The target is a bacterial cupin: MAKLLKRLGRYRIIFDRDGNEPYLERYYLFLKDRKSFAFNVTLHRILKSDLDDLHDHPWPWVTFILQGGYWEYTRAGKPKWKGAGCVTVRSSRSLHRLKLRKNQFGDEIPCWTLFCMGPKQKDWGFLKNGKWVNNTTYLQERKRMIAQT

The starting binder is a 124-residue nanobody: QVQLVESGGGLVQAGGSLRLSCAASGRTFSLYVMGWFRQAPGKEREFVAAIGRRSGKAYYADSVKGRFTISRDNAKNTVYLQMNSLKPEDTAVYYCAAQDPALYMYYIDEYDYWGQGTQVTVSS

Co-folded model of the target and the binder:
Amino acid sequence: MAKLLKRLGRYRIIFDRDGNEPYLERYYLFLKDRKSFAFNVTLHRILKSDLDDLHDHPWPWVTFILQGGYWEYTRAGKPKWKGAGCVTVRSSRSLHRLKLRKNQFGDEIPCWTLFCMGPKQKDWGFLKNGKWVNNTTYLQERKRMIAQT
Amino acid sequence: QVQLVESGGGLVQAGGSLRLSCAASGRTFSLYVMGWFRQAPGKEREFVAAIGRRSGKAYYADSVKGRFTISRDNAKNTVYLQMNSLKPEDTAVYYCAAQDPALYMYYIDEYDYWGQGTQVTVSS
């Protein structure tokens, strides 16, 4: 499946927010370019945990975990394990971040998900110090802080 | 607002080598993840390689791993694709692309900017 999708031009490697290393692999099962269409369906192989504040999305979404799993952190502060067979439905305003398990060598264990997203409803952002911050503002600040370290 | 221009394509015999260049103009090149894609006649455009903005970590399609090397020179605003041990199935138009990692994850649009392409033809 994955090898065929790569040859059909339905594969992308997404780098982390610093642009330094792969964060996830995305396979386009429906549209290769959604543009203004109401939804899309992708297969994701998640490679890294979210290491930043909770974030939301510009659209509502559904995730089905196919293999592996992750801890999902929300505003409630108590993480929940989402394993294979879990279906999660979230609004565009739902805040979360994901943490993968690690193997005995400290490597993060990849997670395969089926991901469906709906129509864009807003810009997305992060919850920082109790306040929602637009992604552009947040990520510009993150880049500046990393450069100083 | 980045313009990308590929060069270095041409005709080469199987087993030969070529080096593609992609010169970028406009905004800050060092902020983008850079990639190479290719499209053979009658086929869909496919991923070849990508390289991170600062650390230079690279990722390759299985069909080219070990034969192709992506690199970048941020001082010259240029990304390269060194292609060794070329095969007839590597014949395609090769495209350079740029991705803003801050935006890419959530907008589904893969790469914000694309070059016009450069033809690579590998003869038997």
């Amino acid at each position: 499946m994955a090898k065929l999708l790569k040859r059909l031009g339905r594969y992308r490697i997404i780098f982390d927010r610093d642009g330094n290393e792969p964060y996830l692999e995305r396979y386009y099962l429906f549209l290769k370019d959604r543009k203004s269409f109401a939804f899309n369906v992708t297969l994701h192989r998640i490679l890294k945990s979210d290491l930043d504040d909770l974030h939301d999305h510009p659209w509502p979404w559904v995730t089905f975990i196919l293999q592996g799993g992750y801890w999902e952190y929300t505003r409630a502060g108590k993480p929940k394990w989402k394993g294979a067979g879990c279906v999660t439905v979230r609004s565009s305003r739902s805040l979360h971040r994901l943490k993968l398990r690690k193997n005995q060598f400290g490597d993060e264990i990849p997670c395969w998900t089926l991901f469906c997203m709906g129509p864009k409803q807003k810009d997305w952002g992060f919850l920082k110090n109790g306040k929602w911050v637009n992604n552009t503002t947040y990520l510009q600040e993150r880049k500046r802080m990393i450069a100083q370290t | 607002q980045v313009q990308l221009v590929e060069s270095g394509g041409g005709l080469v015999q199987a087993g030969g080598s070529l080096r593609l260049s992609c010169a970028a103009s406009g905004r800050t090149f060092s902020l983008y993840v850079m990639g190479w894609f290719r499209q053979a006649p009658g086929k869909e455009r496919e991923f070849v390689a990508a390289i991170g903005r600062r650390s230079g970590k690279a990722y390759y399609a299985d069909s080219v791993k070990g034969r192709f090397t992506i690199s970048r020179d941020n001082a010259k605003n240029t990304v390269y694709l060194q292609m060794n041990s070329l095969k007839p199935e590597d014949t395609a138009v090769y495209y350079c692309a740029a991705q803003d990692p801050a935006l890419y994850m959530y907008y589904i649009d893969e790469y914000d900017y694309w070059g016009q392409g450069t033809q690579v033809t590998v003869s038997s």

Residues are numbered sequentially along each chain, not by an antibody scheme, and every mutation is in the binder. All structures and binding effects here are computed and would need confirming by experiment.

The site centres on the target strand from Y11 to F15 and the loop after it, D16 to P22. Binder V33, F47, A50, Y59 and Y104 cover the strand, while CDR2 residues R53, S55 and K57 make polar contacts with the loop. CDR3 also reaches target H55, H57 and W124. Each mutant is compared with its parent, the best design so far.

The G52R/Y106V/Y107N mutant shows greatly reduced predicted binding. In the parent, Y106 hydrogen-bonds to target R17 and H55, both tyrosines rest against target W124, and G52 lies near target F15, G19 and N20. Arginine may crowd that spot while the smaller CDR3 residues give up aromatic surface, but the mutant has no reliable pose to check this against.

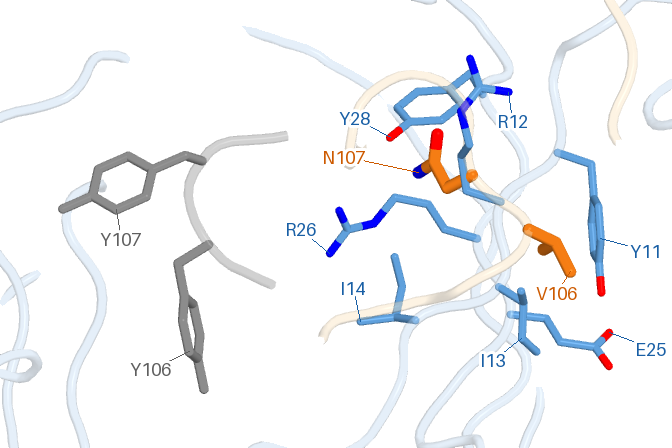
Y106V and Y107N are laid onto the parent's pose near target Y11, R12, I13, I14, E25, R26 and Y28, with old side chains gray, new ones orange and target residues blue. Dashes in these pictures mark polar contacts in a single prediction; the text counts only contacts that most of the models share.

With S55A/Y104R, predicted binding deteriorates versus the parent. Alanine lacks the hydroxyl that bonds to the backbone of target N20. Arginine at 104 still meets target I14 but loses the tyrosine's contact with target R12, plausibly because the two positive charges repel.

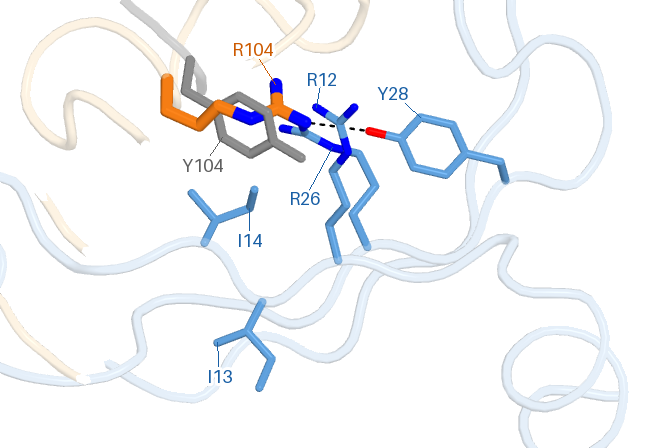
Y104R is shown with target R12, I13, I14, R26 and Y28.

The computed effect of R53P/Y104G/E110D on binding is strongly negative. Parent R53 forms hydrogen bonds with the backbone of target D18 and G19, and proline has no donor to offer. Glycine removes the ring lying against target R12 and I14, whereas E110 is peripheral. Either loss could matter, though the mutant cannot be placed with confidence.

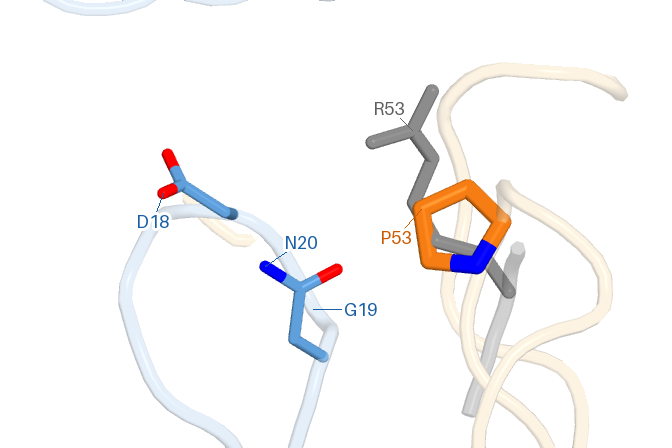
R53P is shown beside target D18, G19 and N20.

Under S55T/Y106Q, interaction with the target is expected to be disfavoured. Threonine keeps a hydroxyl yet loses the bond to target N20. Glutamine takes over none of the tyrosine's contacts with target R17, H55, H57 and W124, so polar groups alone do not preserve these interactions.

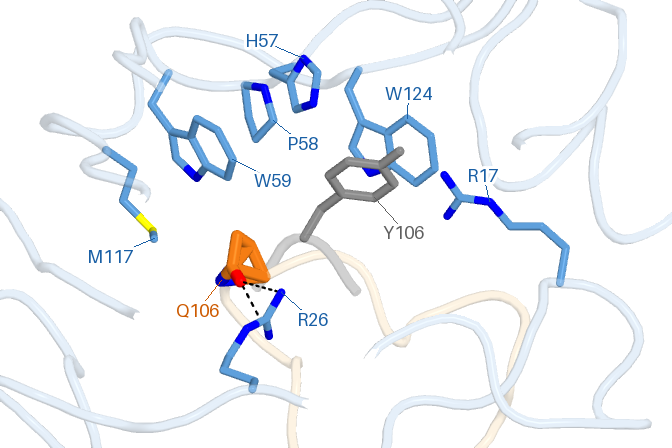
Y106Q is shown with target R17, R26, H57, P58, W59 and W124.

The I51V/Y59F/E110D mutant shows much weaker modelled binding. Although all three mutations are conservative, Y59F deletes the hydroxyl that bonds to target Y11 and E25. That is a reasonable suspect, since I51 and E110 only graze the target, but no dependable pose emerges and the effects cannot be separated.

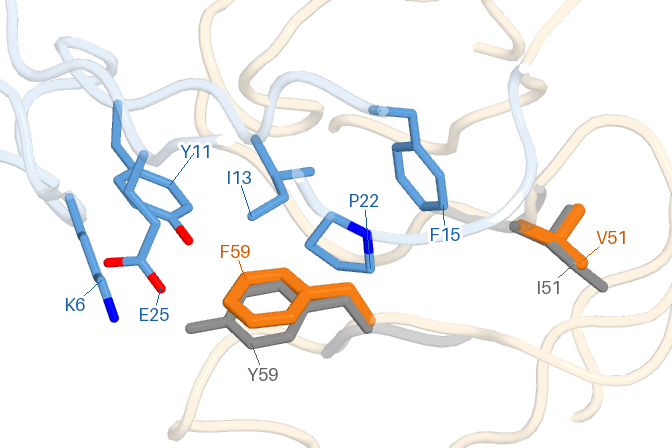
Y59F and I51V are laid onto the parent's pose near target Y11, I13, F15, P22 and E25.

With G52R/Y106F, predicted binding falls far below the parent's. Phenylalanine preserves the ring at 106, yet the complex again has no trustworthy pose. Sharing G52R with the first mutant hints that a long side chain fits poorly near target F15 and G19, though the lost hydroxyl may contribute.

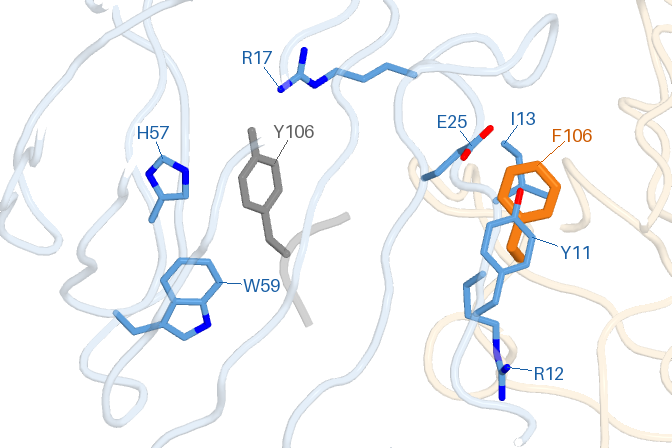
Y106F is laid onto the parent's pose, with target Y11, R12, I13, R17, E25, H57 and W59.

The predicted effect of R54T/S55Q/A102Y is strongly negative. In the parent, R54 skirts the target loop, S55 bonds to it, and the small A102 sits against target L139 on a helix. Tyrosine may be too bulky there, but the mutant's placement is too uncertain to tell. The starting design remains the parent.

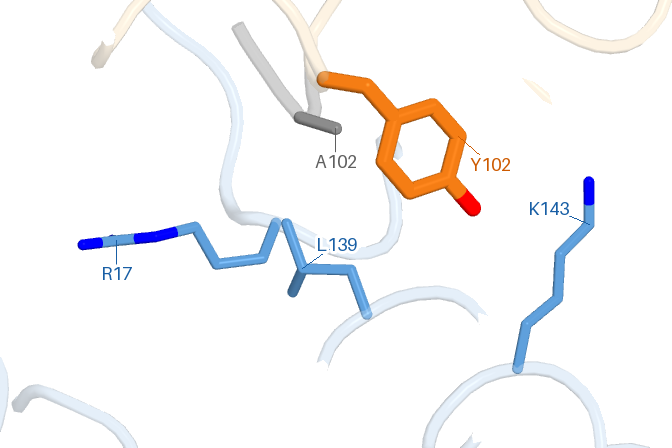
A102Y is shown with target R17, L139 and K143.

Under Y59W/Y106P/Y111D, interaction is predicted to be strongly favoured, and this mutant becomes the parent. Tryptophan at binder 59 keeps a hydrogen bond to target Y11 and gives up the one to E25, while its larger ring spreads across target I13, P22, E25 and L47. P106 trades the tyrosine's contacts for a backbone hydrogen bond to target R26, and D111 makes no lasting contact. Binder M105 also gains target P58 and W59. Broader packing and a stiffer CDR3 could both help, but no single mutation can take the credit.

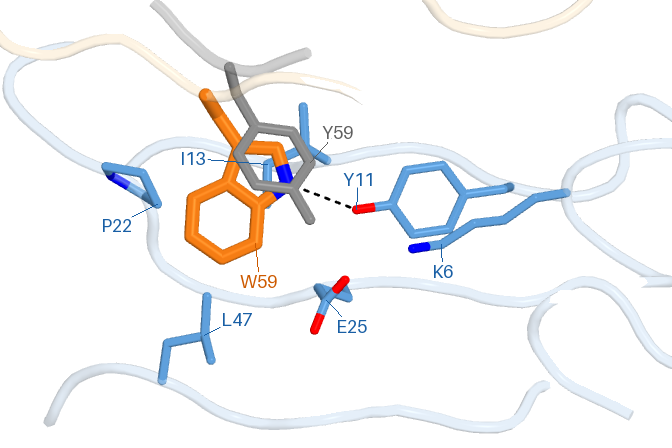
Y59W is shown among target K6, Y11, I13, P22, E25 and L47.

With R53P/M105S/I108P, computed binding deteriorates versus the new parent. P53 stays against target G19 but loses the backbone hydrogen bond. Serine appears too short and polar to replace methionine across target H57, P58, W59 and W124, and P108 finds no steady partner. A new contact between binder R54 and target I146 evidently does not compensate.

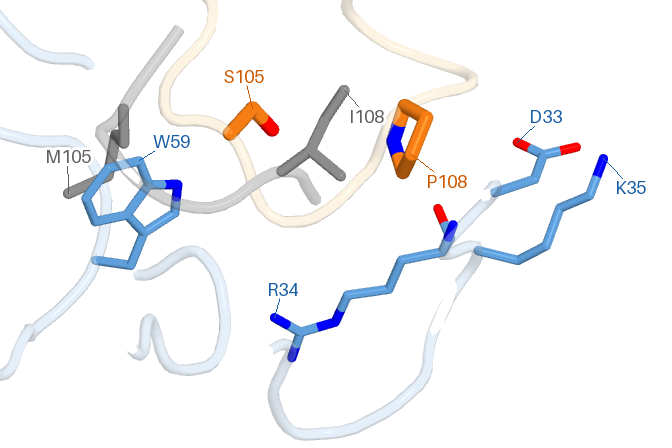
M105S and I108P are shown near target D33, R34, K35 and W59, with the parent laid onto the new pose.

The modelled effect of W59Y/M105P/I108P is strongly negative. The restored tyrosine holds only target I13, while P105 abandons the methionine's patch and merely brushes target R26. Position 108 remains marginal. Thinning two packing regions at once probably explains the size of the drop.

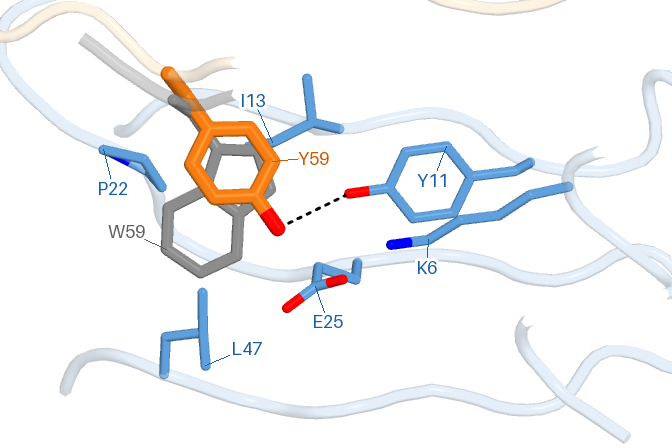
W59Y is shown with target K6, Y11, I13, P22, E25 and L47.

Under V33D/I108L, interaction is expected to be favoured, and both mutations carry forward. Isoleucine at 108 hardly reaches target R26, whereas leucine, branched further from the backbone, settles against target P58. D33 in CDR1 keeps target F15 but loses G19. Elsewhere, binder S30 gains a hydrogen bond to target K143, and binder R53 and R54 gain bonds to the target backbone at R17 and G19, although binder D100 loses its salt bridge to K143. The benefit may thus be partly indirect.

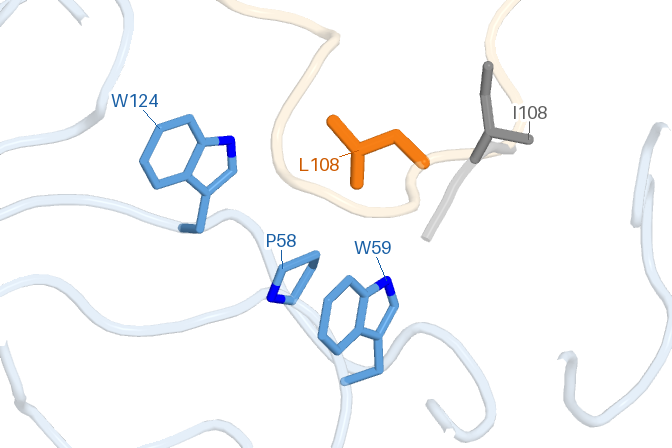
I108L is shown by target P58, W59 and W124, with the previous parent laid onto the new pose.

The D33H/I51Y mutant shows sharply reduced predicted binding. Both mutations put rings near target F15, which D33 contacts and I51 only grazes. Crowding is a plausible cause, unconfirmed in the absence of a reliable pose.

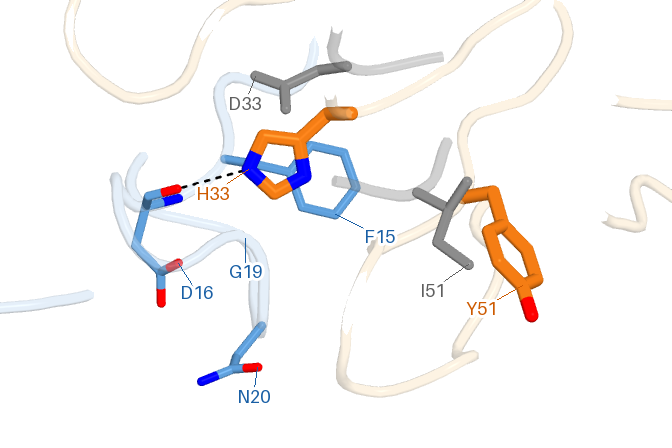
D33H and I51Y are shown with target F15, D16, G19 and N20.

With R53Q/S55R, modelled binding declines versus the parent. Glutamine keeps the backbone pairing with target G19 but loses the bond to target R17. It bonds instead to target K143, which binder S30 releases. Arginine at 55 stays as marginal as the serine now is, so the visible changes centre on position 53.

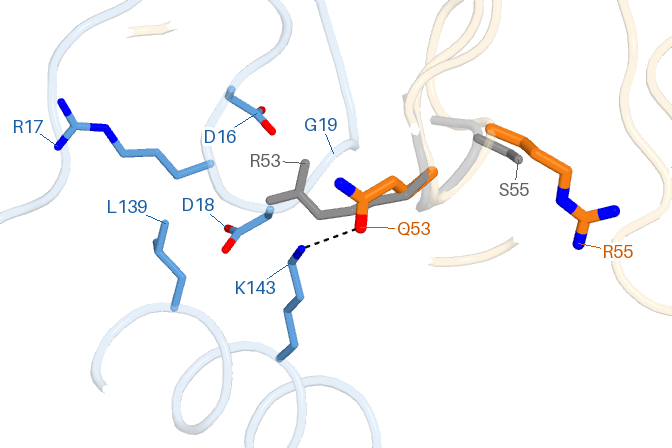
R53Q and S55R are shown with target D16 to G19, L139 and K143.

The computed effect of W59L/L108V is strongly negative. Leucine at 59 retains target I13 but loses the bond to Y11 and the packing against P22, E25 and L47. The shorter valine no longer reaches target P58. Despite a new backbone bond from binder R45 to target G9, smaller hydrophobic residues seem inadequate in this pairing.

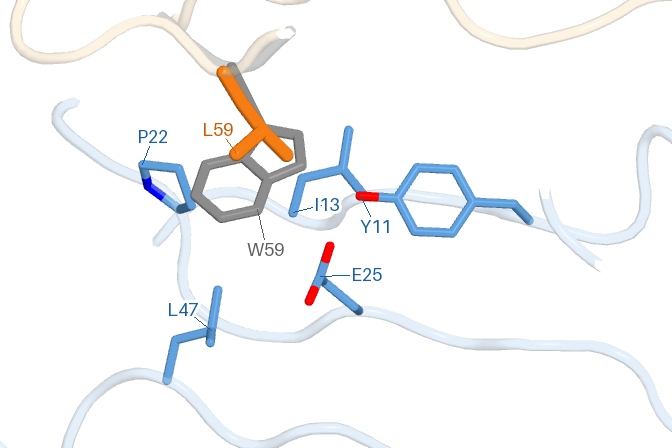
W59L is shown with target Y11, I13, P22, E25 and L47.

Under A50F/G52V, interaction is predicted to be strongly disfavoured. Parent A50 lies directly against target F15, with G52 close by. Enlarging both probably holds CDR2 away from the target, though no credible pose is available to show it.

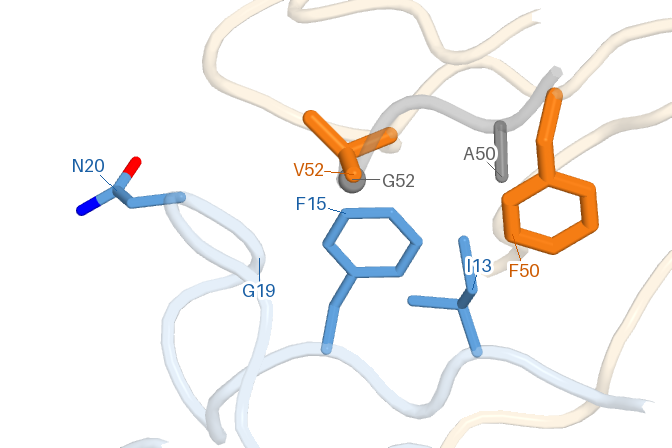
A50F and G52V are shown with target I13, F15, G19 and N20.

The best design overall is V33D/Y59W/Y106P/I108L/Y111D, with a confidently modelled interface and far better predicted binding than the start: QVQLVESGGGLVQAGGSLRLSCAASGRTFSLYDMGWFRQAPGKEREFVAAIGRRSGKAWYADSVKGRFTISRDNAKNTVYLQMNSLKPEDTAVYYCAAQDPALYMPYLDEDDYWGQGTQVTVSS

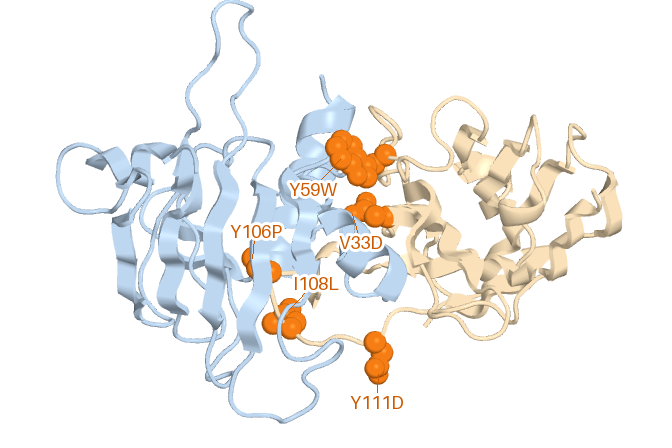
The final complex shows the target in pale blue and the binder in pale orange, with side chains that differ from the start as orange spheres.

Because every mutant combines mutations, preferences at single positions are inferences. The predictions favour two well-filled packing regions: tryptophan at binder 59, bonding to target Y11 and covering I13, P22, E25 and L47, and long nonpolar side chains, M105 and L108, around target P58. Proline is compatible at 106, and the aromatic Y107 beside it covers target R26, Y28, T42, W59 and M117.

They also favour a CDR2 that pairs its backbone with target G19 and N20, with arginine at 53 reaching the backbone of target R17. The final model adds salt bridges from binder E44, D109 and D112 to target K32, R34 and R12 respectively, though no mutant tests them. The changes to avoid, on these predictions, are added bulk at binder 33 and 50 to 52 near target F15, proline at 53 or 105, and smaller side chains at 59, 105 and 108.